# Designing a minibinder against an Actinomycetes protein

The target is an Actinomycetes protein, possibly a single domain, listed under the name of the sugar dTDP-3-amino-3,4,6-trideoxy-alpha-D-glucopyranose.

Target sequence: MPAKTGIYGAGDIYDTIYQGRGKDYRAEAATVTRHIRSRNPEAAALLDVGCGTGGHLRHFADDFDRVEGVDLAEGMLAVCRREYPDIPVAVGDMRALRTGRRYDAIVSLFSAVGNLTGTDELDATLRSFADHLEVGGVVVVEPWWFPENFTADHVGAAVVTVGDRTVARVSHTVRDSDTASRMEVHYIVAEPAQGAEHFTDTHVMSLYGREQYEAAFVRAGLTVEYVPGEFDGNGLFIGVKGGDL

The site spans strands bearing valines, aromatic residues and arginines, together with nearby helices and loops. The binder has 75 residues in three helices.

Starting design: SELMEEIEELMEEMMDSEGMSVEEAEEMAIQLFLLIQDLEKEAEEDEEDKEEKEEAIQIARDYLSMFIIMIDKMQ

The two are predicted to dock like this:
């Protein structure tokens, strides 16, 4: 079996570490498949939106006749194509999918929808999913934190020395608005010859409420059911496309 | 390249641990951040393997983003 080396192997390391935190891609894919099959027993074609390196996709390929993936992260797709060359993946934006095909199931997992901004983008996303489903098709979405479950004002700090460089990383996560969180990350990199230099980075995630998710499904012409207690407590939203649209 | 080998060494070190704490995820974020800066500098200064370096940069940025989200979820 050829060993994965370099950056292309980083996905396996990430998956292994994350599994130590209770995330099991195989078990998650099986749970999602069960929810899909209970509502559409004949589902054969699945699209994974926000597929990343293919952590779930590789397992869906065992359960569905045709699986495809899209993601905006070109680096993740490069890893996915190298690891799973027989699974079609492409750059795609969940807000406006343009695969040219319809599917029996569309999944968006790992809280990928948390990267959307505002309820308009959530609505556009669910409409885009519904437009790419066959009648009777199933949508499964893993949400990010609901506002009432988000803990603000976390501060993280770490100091690492790599060669001659010492790096301090300090982060502060705040509730940026009623519907958004923001993590500000500060890096100070110091080395003997250059002294110290400061860098910043900001990461924003949307905190949609349960009812906002449900409304987006309904406005897209989907049924909706929330199944709590799945996927590390975030649960799953599951919807079915009816024939009356 | 030598930078790609550094990535591999970092990943192998993480694979030897018994799961990941928030502190370990933060340390990995630091190492990815530095790797990105080093690759960017090399890509600007040396045309050799520039396309390969640019792909590695994108992969590292995407992994950094995933680790940041994971840290945020763990907090």
């Amino acid at each position: 079996m050829p060993a994965k080396t370099g950056i292309y192997g980083a996905g396996d390391i990430y998956d292994t570490i994350y599994q130590g935190r209770g995330k099991d891609y195989r078990a998650e894919a099986a749970t999602v498949t069960r929810h899909i099959r209970s509502r559409n027993p004949e589902a054969a074609a699945l699209l994974d939106v926000g597929c990343g390196t293919g952590g779930h996709l590789r397992h869906f390929a065992d359960d569905f006749d045709r699986v495809e993936g899209v993601d905006l992260a070109e680096g993740m797709l490069a890893v996915c194509r190298r690891e799973y060359p027989d699974i079609p993946v492409a750059v795609g934006d969940m807000r406006a999918l343009r695969t040219g095909r319809r599917y029996d199931a569309i999944v968006s997992l790992f809280s990928a929808v948390g990267n959307l901004t505002g309820t308009d983008e959530l609505d556009a996303t669910l409409r885009s999913f519904a437009d790419h489903l066959e009648v009777g098709g199933v949508v499964v979405v893993e949400p990010w934190w609901f506002p009432e479950n988000f803990t603000a004002d976390h501060v993280g700090a770490a100091v690492v020395t790599v060669g001659d460089r010492t790096v301090a990383r300090v982060s502060h996560t705040v509730r940026d608005s009623d519907t958004a969180s923001r993590m500000e990350v500060h890096y100070i990199v110091a080395e003997p010859a250059q002294g110290a230099e400061h860098f910043t980075d900001t990461h924003v995630m949307s905190l949609y409420g349960r009812e906002q998710y449900e409304a987006a499904f309904v406005r897209a012409g989907l049924t909706v059911e929330y199944v709590p207690g799945e996927f590390d407590g975030n649960g799953l939203f599951i919807g079915v496309k009816g024939g009356d649209l | 390249s030598e930078l790609m080998e550094e990535i591999e060494e970092l990943m192998e070190e993480m694979m030897d641990s018994e799961g990941m704490s928030v502190e370990e995820a933060e340390e990995m974020a630091i190492q990815l951040f530095l790797l990105i800066q080093d690759l960017e500098k090399e890509a600007e200064e040396d045309e050799e393997d520039k396309e390969e370096k640019e792909e590695a940069i994108q992969i590292a940025r995407d992994y950094l983003s995933m680790f940041i989200i994971m840290i945020d979820k763990m907090q």

All structures and outcomes here are computed predictions, and none has been checked by experiment.

## Trial 1

Valine 22 to isoleucine, glutamate 26 to glutamine and alanine 60 to lysine together come out behind the starting design in the prediction. The variant cannot be placed reliably. Losing the salt bridge from binder Glu26 to target Arg169 is one possible cause.

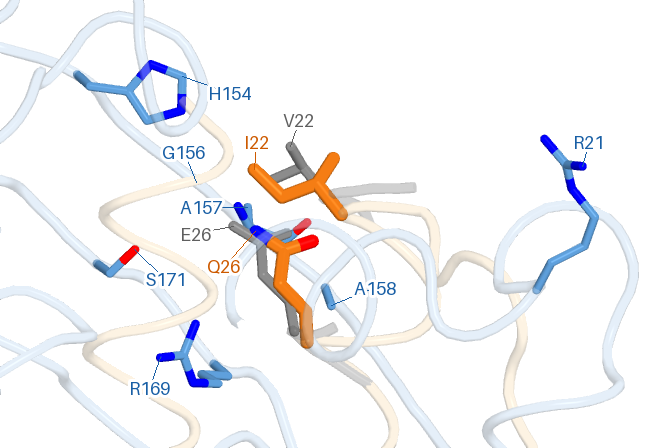
Glutamate 26 to glutamine and valine 22 to isoleucine with target Gly156 and Arg169, old side chains in gray, new in orange and target residues in blue. Each close-up shows one of several predicted models, with close polar atoms joined by dashes; the text follows the consensus of the predictions, so the two can differ.

## Trial 2

Serine 21 to threonine comes out level and is not kept. Neither loop residue holds a lasting contact with the target.

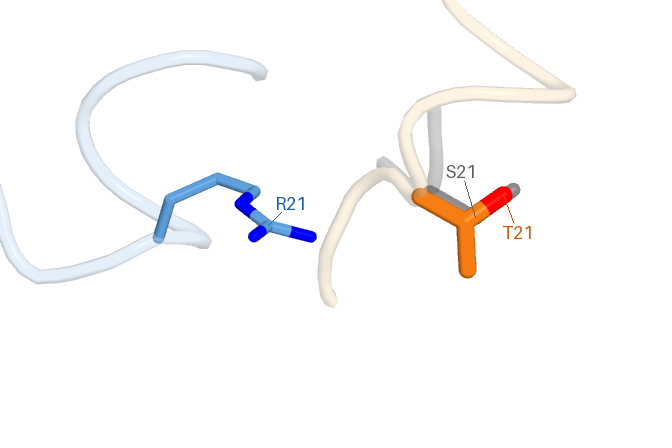
Serine 21 to threonine with target Arg21.

## Trial 3

The prediction puts aspartate 62 to glutamate behind. Binder Asp62 hydrogen-bonds to the backbone of target Gly75 and Met76. Glutamate keeps only the Gly75 bond and the binder shifts, suggesting that the shorter side chain fits this backbone better.

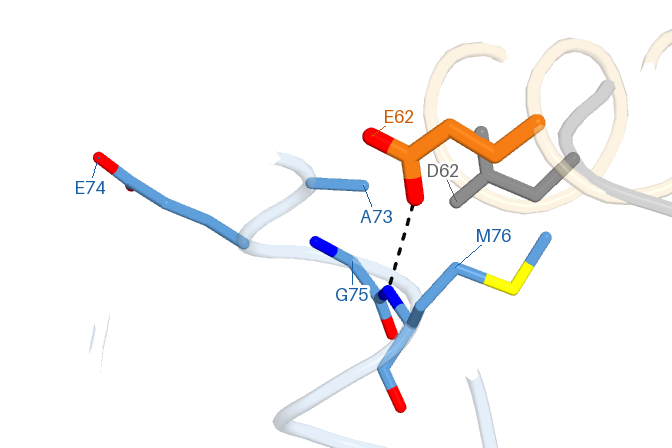
Aspartate 62 to glutamate with target Ala73 through Met76.

## Trial 4

Glutamate 8 to phenylalanine, methionine 15 to alanine and alanine 29 to serine come out ahead in the prediction, giving a new working design. Binder Ser29 adds a hydroxyl that hydrogen-bonds to target Arg169. As the binder repositions, its residue 15 trades target Ile13 for Thr53, its residue 8 leaves target Thr5 to graze Gly75 and Val79, and its Glu12 pairs with target Arg82. No substitution can be credited alone.

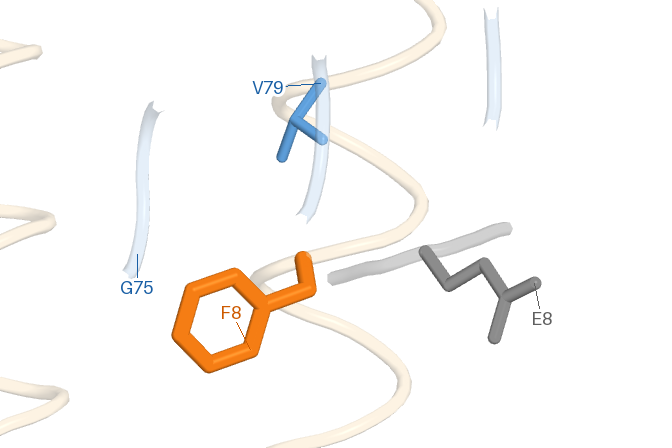
Glutamate 8 to phenylalanine with target Gly75 and Val79, the old binder overlaid on the new pose.

## Trial 5

With isoleucine 68 to valine, aspartate 72 to leucine and methionine 74 to histidine, the design comes out far behind in the prediction. Binder residue 68 leaves target Arg169, Met183 and Val185 for His203. Binder Leu72 finds new packing against target Trp144, Thr173 and Met183, but the altered pose costs binder Glu18 its packing against target Tyr25 and Arg58.

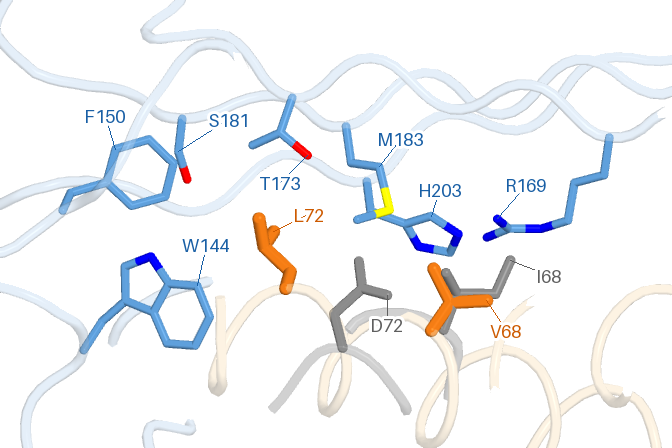
Aspartate 72 to leucine and isoleucine 68 to valine with target Trp144, Met183 and His203.

## Trial 6

Phenylalanine 33 to leucine, leucine 34 to serine and arginine 61 to lysine fall behind in the prediction. Binder residues 33 and 34 both lose target Val167 and Val189, while residue 61 stays off the interface. New hydrogen bonds from binder Ser34 to target Arg165 apparently cannot offset the thinner hydrophobic cover.

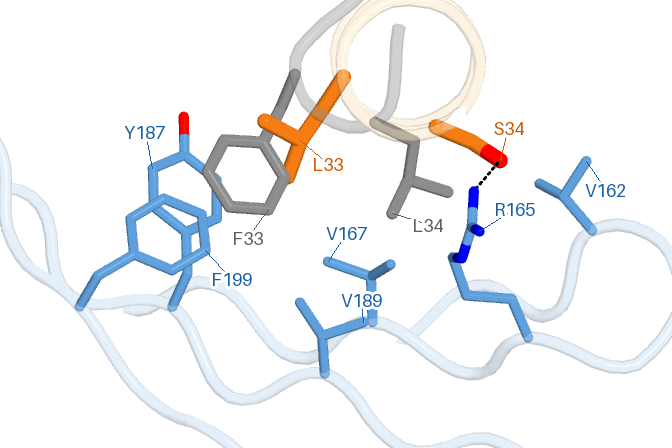
Leucine 34 to serine and phenylalanine 33 to leucine with target Arg165, Val167 and Val189.

## Trial 7

Isoleucine 68 to aspartate comes out ahead in the prediction and joins the working design. Isoleucine rests against target Arg169, Met183 and Val185. Aspartate keeps the Val185 contact, forms a salt bridge with Arg169 and hydrogen-bonds to target Tyr187. Satisfying these polar groups seems to outweigh the nearby negative charge of target Asp201.

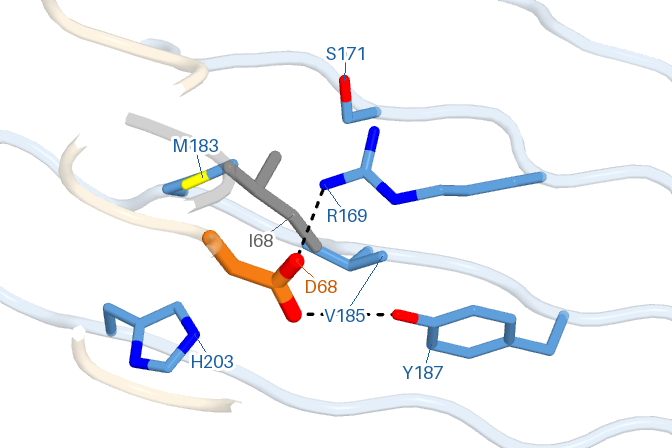
Isoleucine 68 to aspartate with target Arg169, Val185 and Tyr187.

## Trial 8

Glutamate 2 to leucine and phenylalanine 8 to tyrosine leave the prediction about even and are dropped. Binder residue 2 makes no lasting contact, and either ring at position 8 lies against target Arg82.

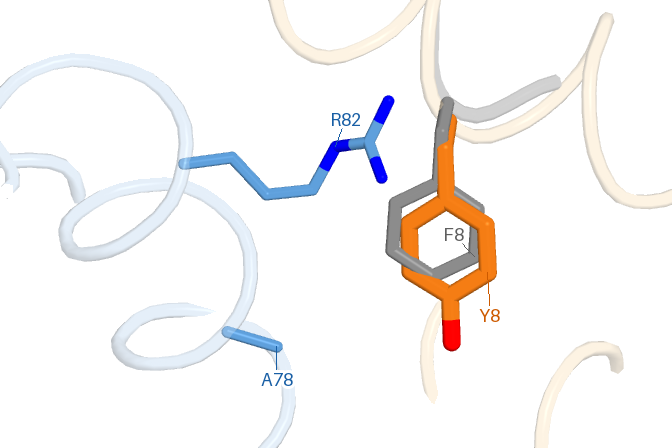
Phenylalanine 8 to tyrosine with target Ala78 and Arg82.

## Trial 9

Together, glutamate 18 to aspartate, glutamate 26 to glycine and isoleucine 30 to valine come out behind in the prediction. Each shortens a binder side chain, and lost reach may explain the result. Residue 18 gives up polar bonds to target Arg26, Arg58 and His59, residue 26 its salt bridge to target Arg169, and residue 30 its contact with target Ala158.

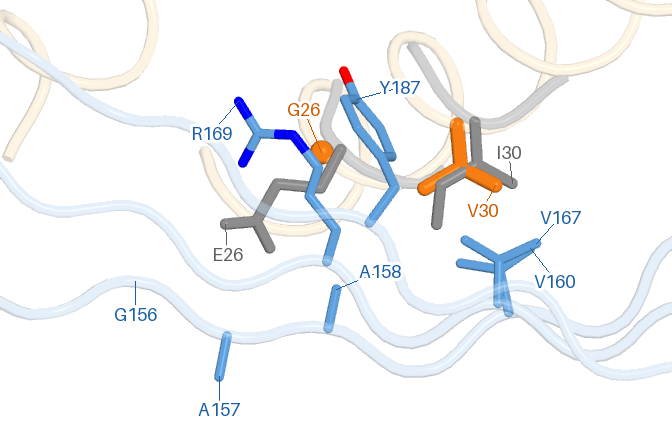
Isoleucine 30 to valine and glutamate 26 to glycine with target Ala158, Val160 and Arg169.

## Trial 10

Alanine 15 to glutamate, leucine 64 to arginine and methionine 66 to histidine trail the working design in the prediction. Binder Glu15 gains a hydrogen bond to target Thr53, Arg64 a salt bridge to target Asp201, and His66 a contact with target Phe110. These gains do not explain the result, though contacts lost elsewhere as the binder moves might.

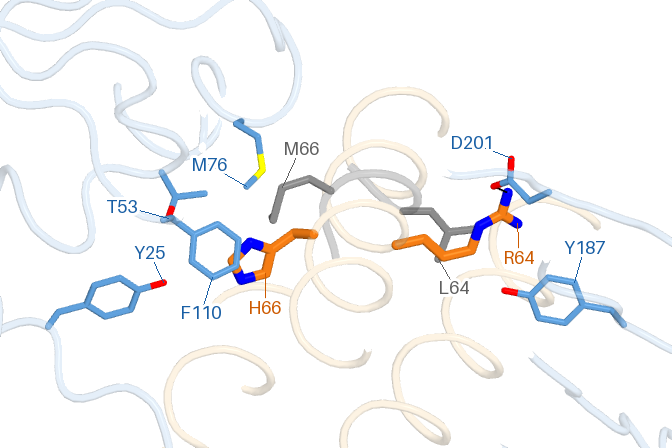
Methionine 66 to histidine and leucine 64 to arginine with target Met76, Phe110 and Asp201.

## Trial 11

The prediction places aspartate 16 to lysine with isoleucine 71 to aspartate behind. Reversing the charge at binder position 16 removes a salt bridge to target Arg58. Binder Asp71 forms one with target Arg21, perhaps too little compensation in the changed pose.

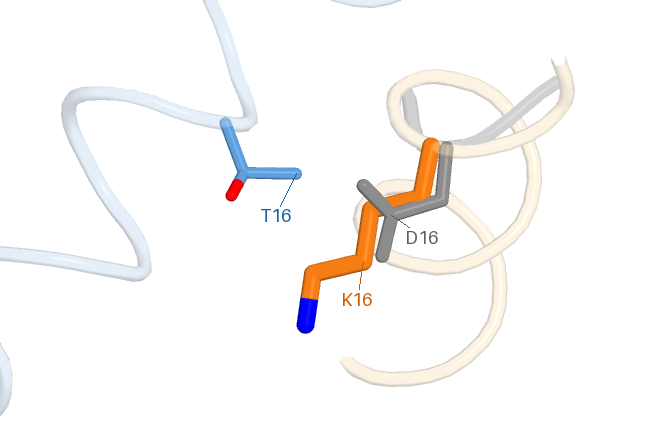
Aspartate 16 to lysine with target Thr16, the old binder overlaid on the new pose.

## Trial 12

Serine 17 to isoleucine and leucine 34 to alanine come out ahead in the prediction, and both are carried forward. Where serine had no stable partner, binder Ile17 nestles against target Lys23, Tyr25 and Phe110. Binder Ala34 loses target Val167 and Val189, but its backbone and binder Gln37 now hydrogen-bond to target Arg165. Unlike in trial 6, binder Phe33 remains, which may make a small neighbour tolerable. The two substitutions' effects cannot be separated.

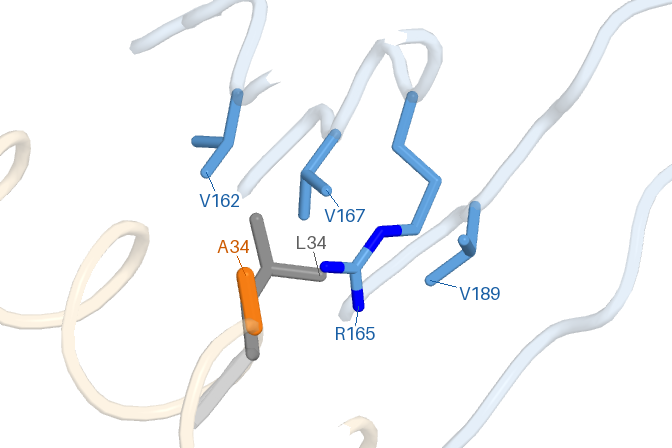
Leucine 34 to alanine with target Val162, Arg165, Val167 and Val189.

## Trial 13

Isoleucine 7 to leucine, valine 22 to proline and isoleucine 71 to leucine come out level in the prediction and are not adopted. Binder positions 7 and 22 lack stable contacts, and either residue at 71 only brushes target Arg169.

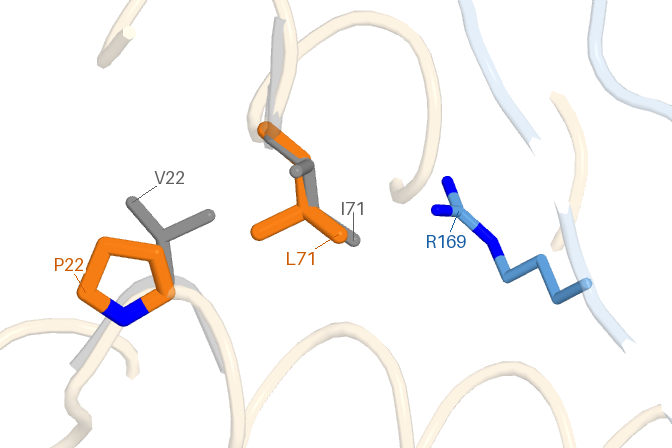
Valine 22 to proline and isoleucine 71 to leucine with target Arg169.

## Trial 14

Leucine 64 to histidine, serine 65 to glutamate and glutamine 75 to lysine land far behind in the prediction. No dependable pose emerges. Binder Ser65 hydrogen-bonds to target Asp201 in the working design, so a glutamate there could be repelled, though this is conjecture.

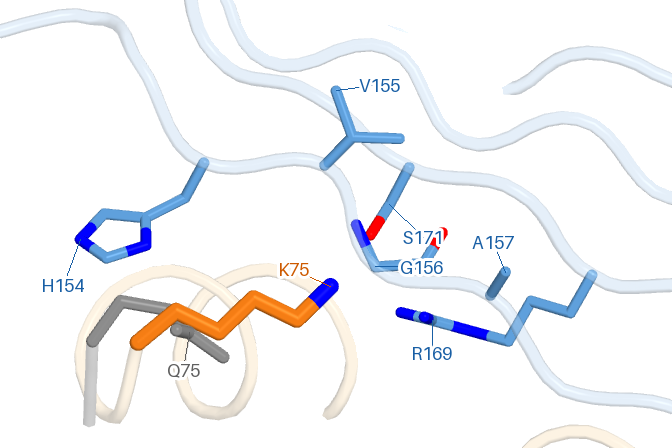
Glutamine 75 to lysine with target His154 and Arg169, the variant overlaid on the earlier pose.

## Trial 15

With glutamate 26 to leucine, tyrosine 63 to histidine and methionine 66 to leucine, the design comes out far behind in the prediction. Binder Leu26 cannot form the salt bridge to target Arg169. The smaller His63 loses target Thr53, Gly75 and Val79, and Leu66 only skims target Met76. Any of these losses could contribute.

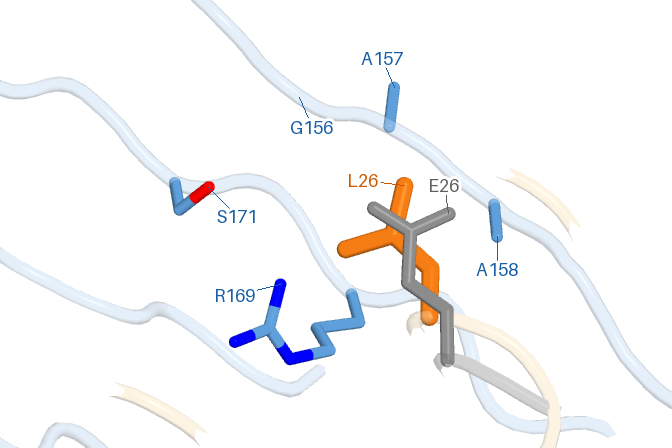
Glutamate 26 to leucine with target Gly156, Ala158 and Arg169.

## The final design

The best design comes from trial 12, includes the substitutions of trials 4 and 7, and comes out far ahead of the start, with a confidently predicted interface.

Final sequence: SELMEEIFELMEEMADIEGMSVEEAEEMSIQLFALIQDLEKEAEEDEEDKEEKEEAIQIARDYLSMFDIMIDKMQ

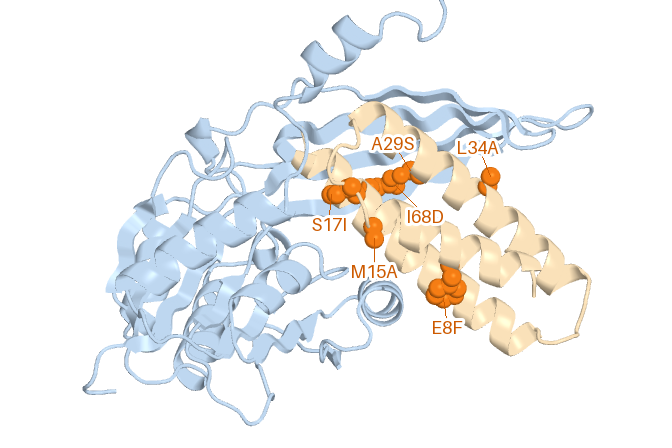
The final complex, with the target pale blue, the binder pale orange and side chains that differ from the start as orange spheres.

## What this target wants

The predictions favor acidic partners for target Arg169. Binder Asp68 has the clearest support, having been tested alone, and every combination that removes binder Glu26 falls behind. They also favor the short Asp62 over glutamate against the backbone around target Gly75.

Evidence from combined substitutions is less certain. It favors bulky hydrophobic residues at binder positions 30 and 33 over the target's strands, Ile17 against target Tyr25 and Phe110, and Tyr63 and Met66 around target Met76. Binder Glu18 and Ser65 supply hydrogen bonds, and alanine is accommodated at positions 15 and 34.

The predictions argue against shrinking binder residues 33 and 34 together, reversing the charge at 16 or placing an acid at 65. They also disfavor new local contacts that come at the expense of the established interface.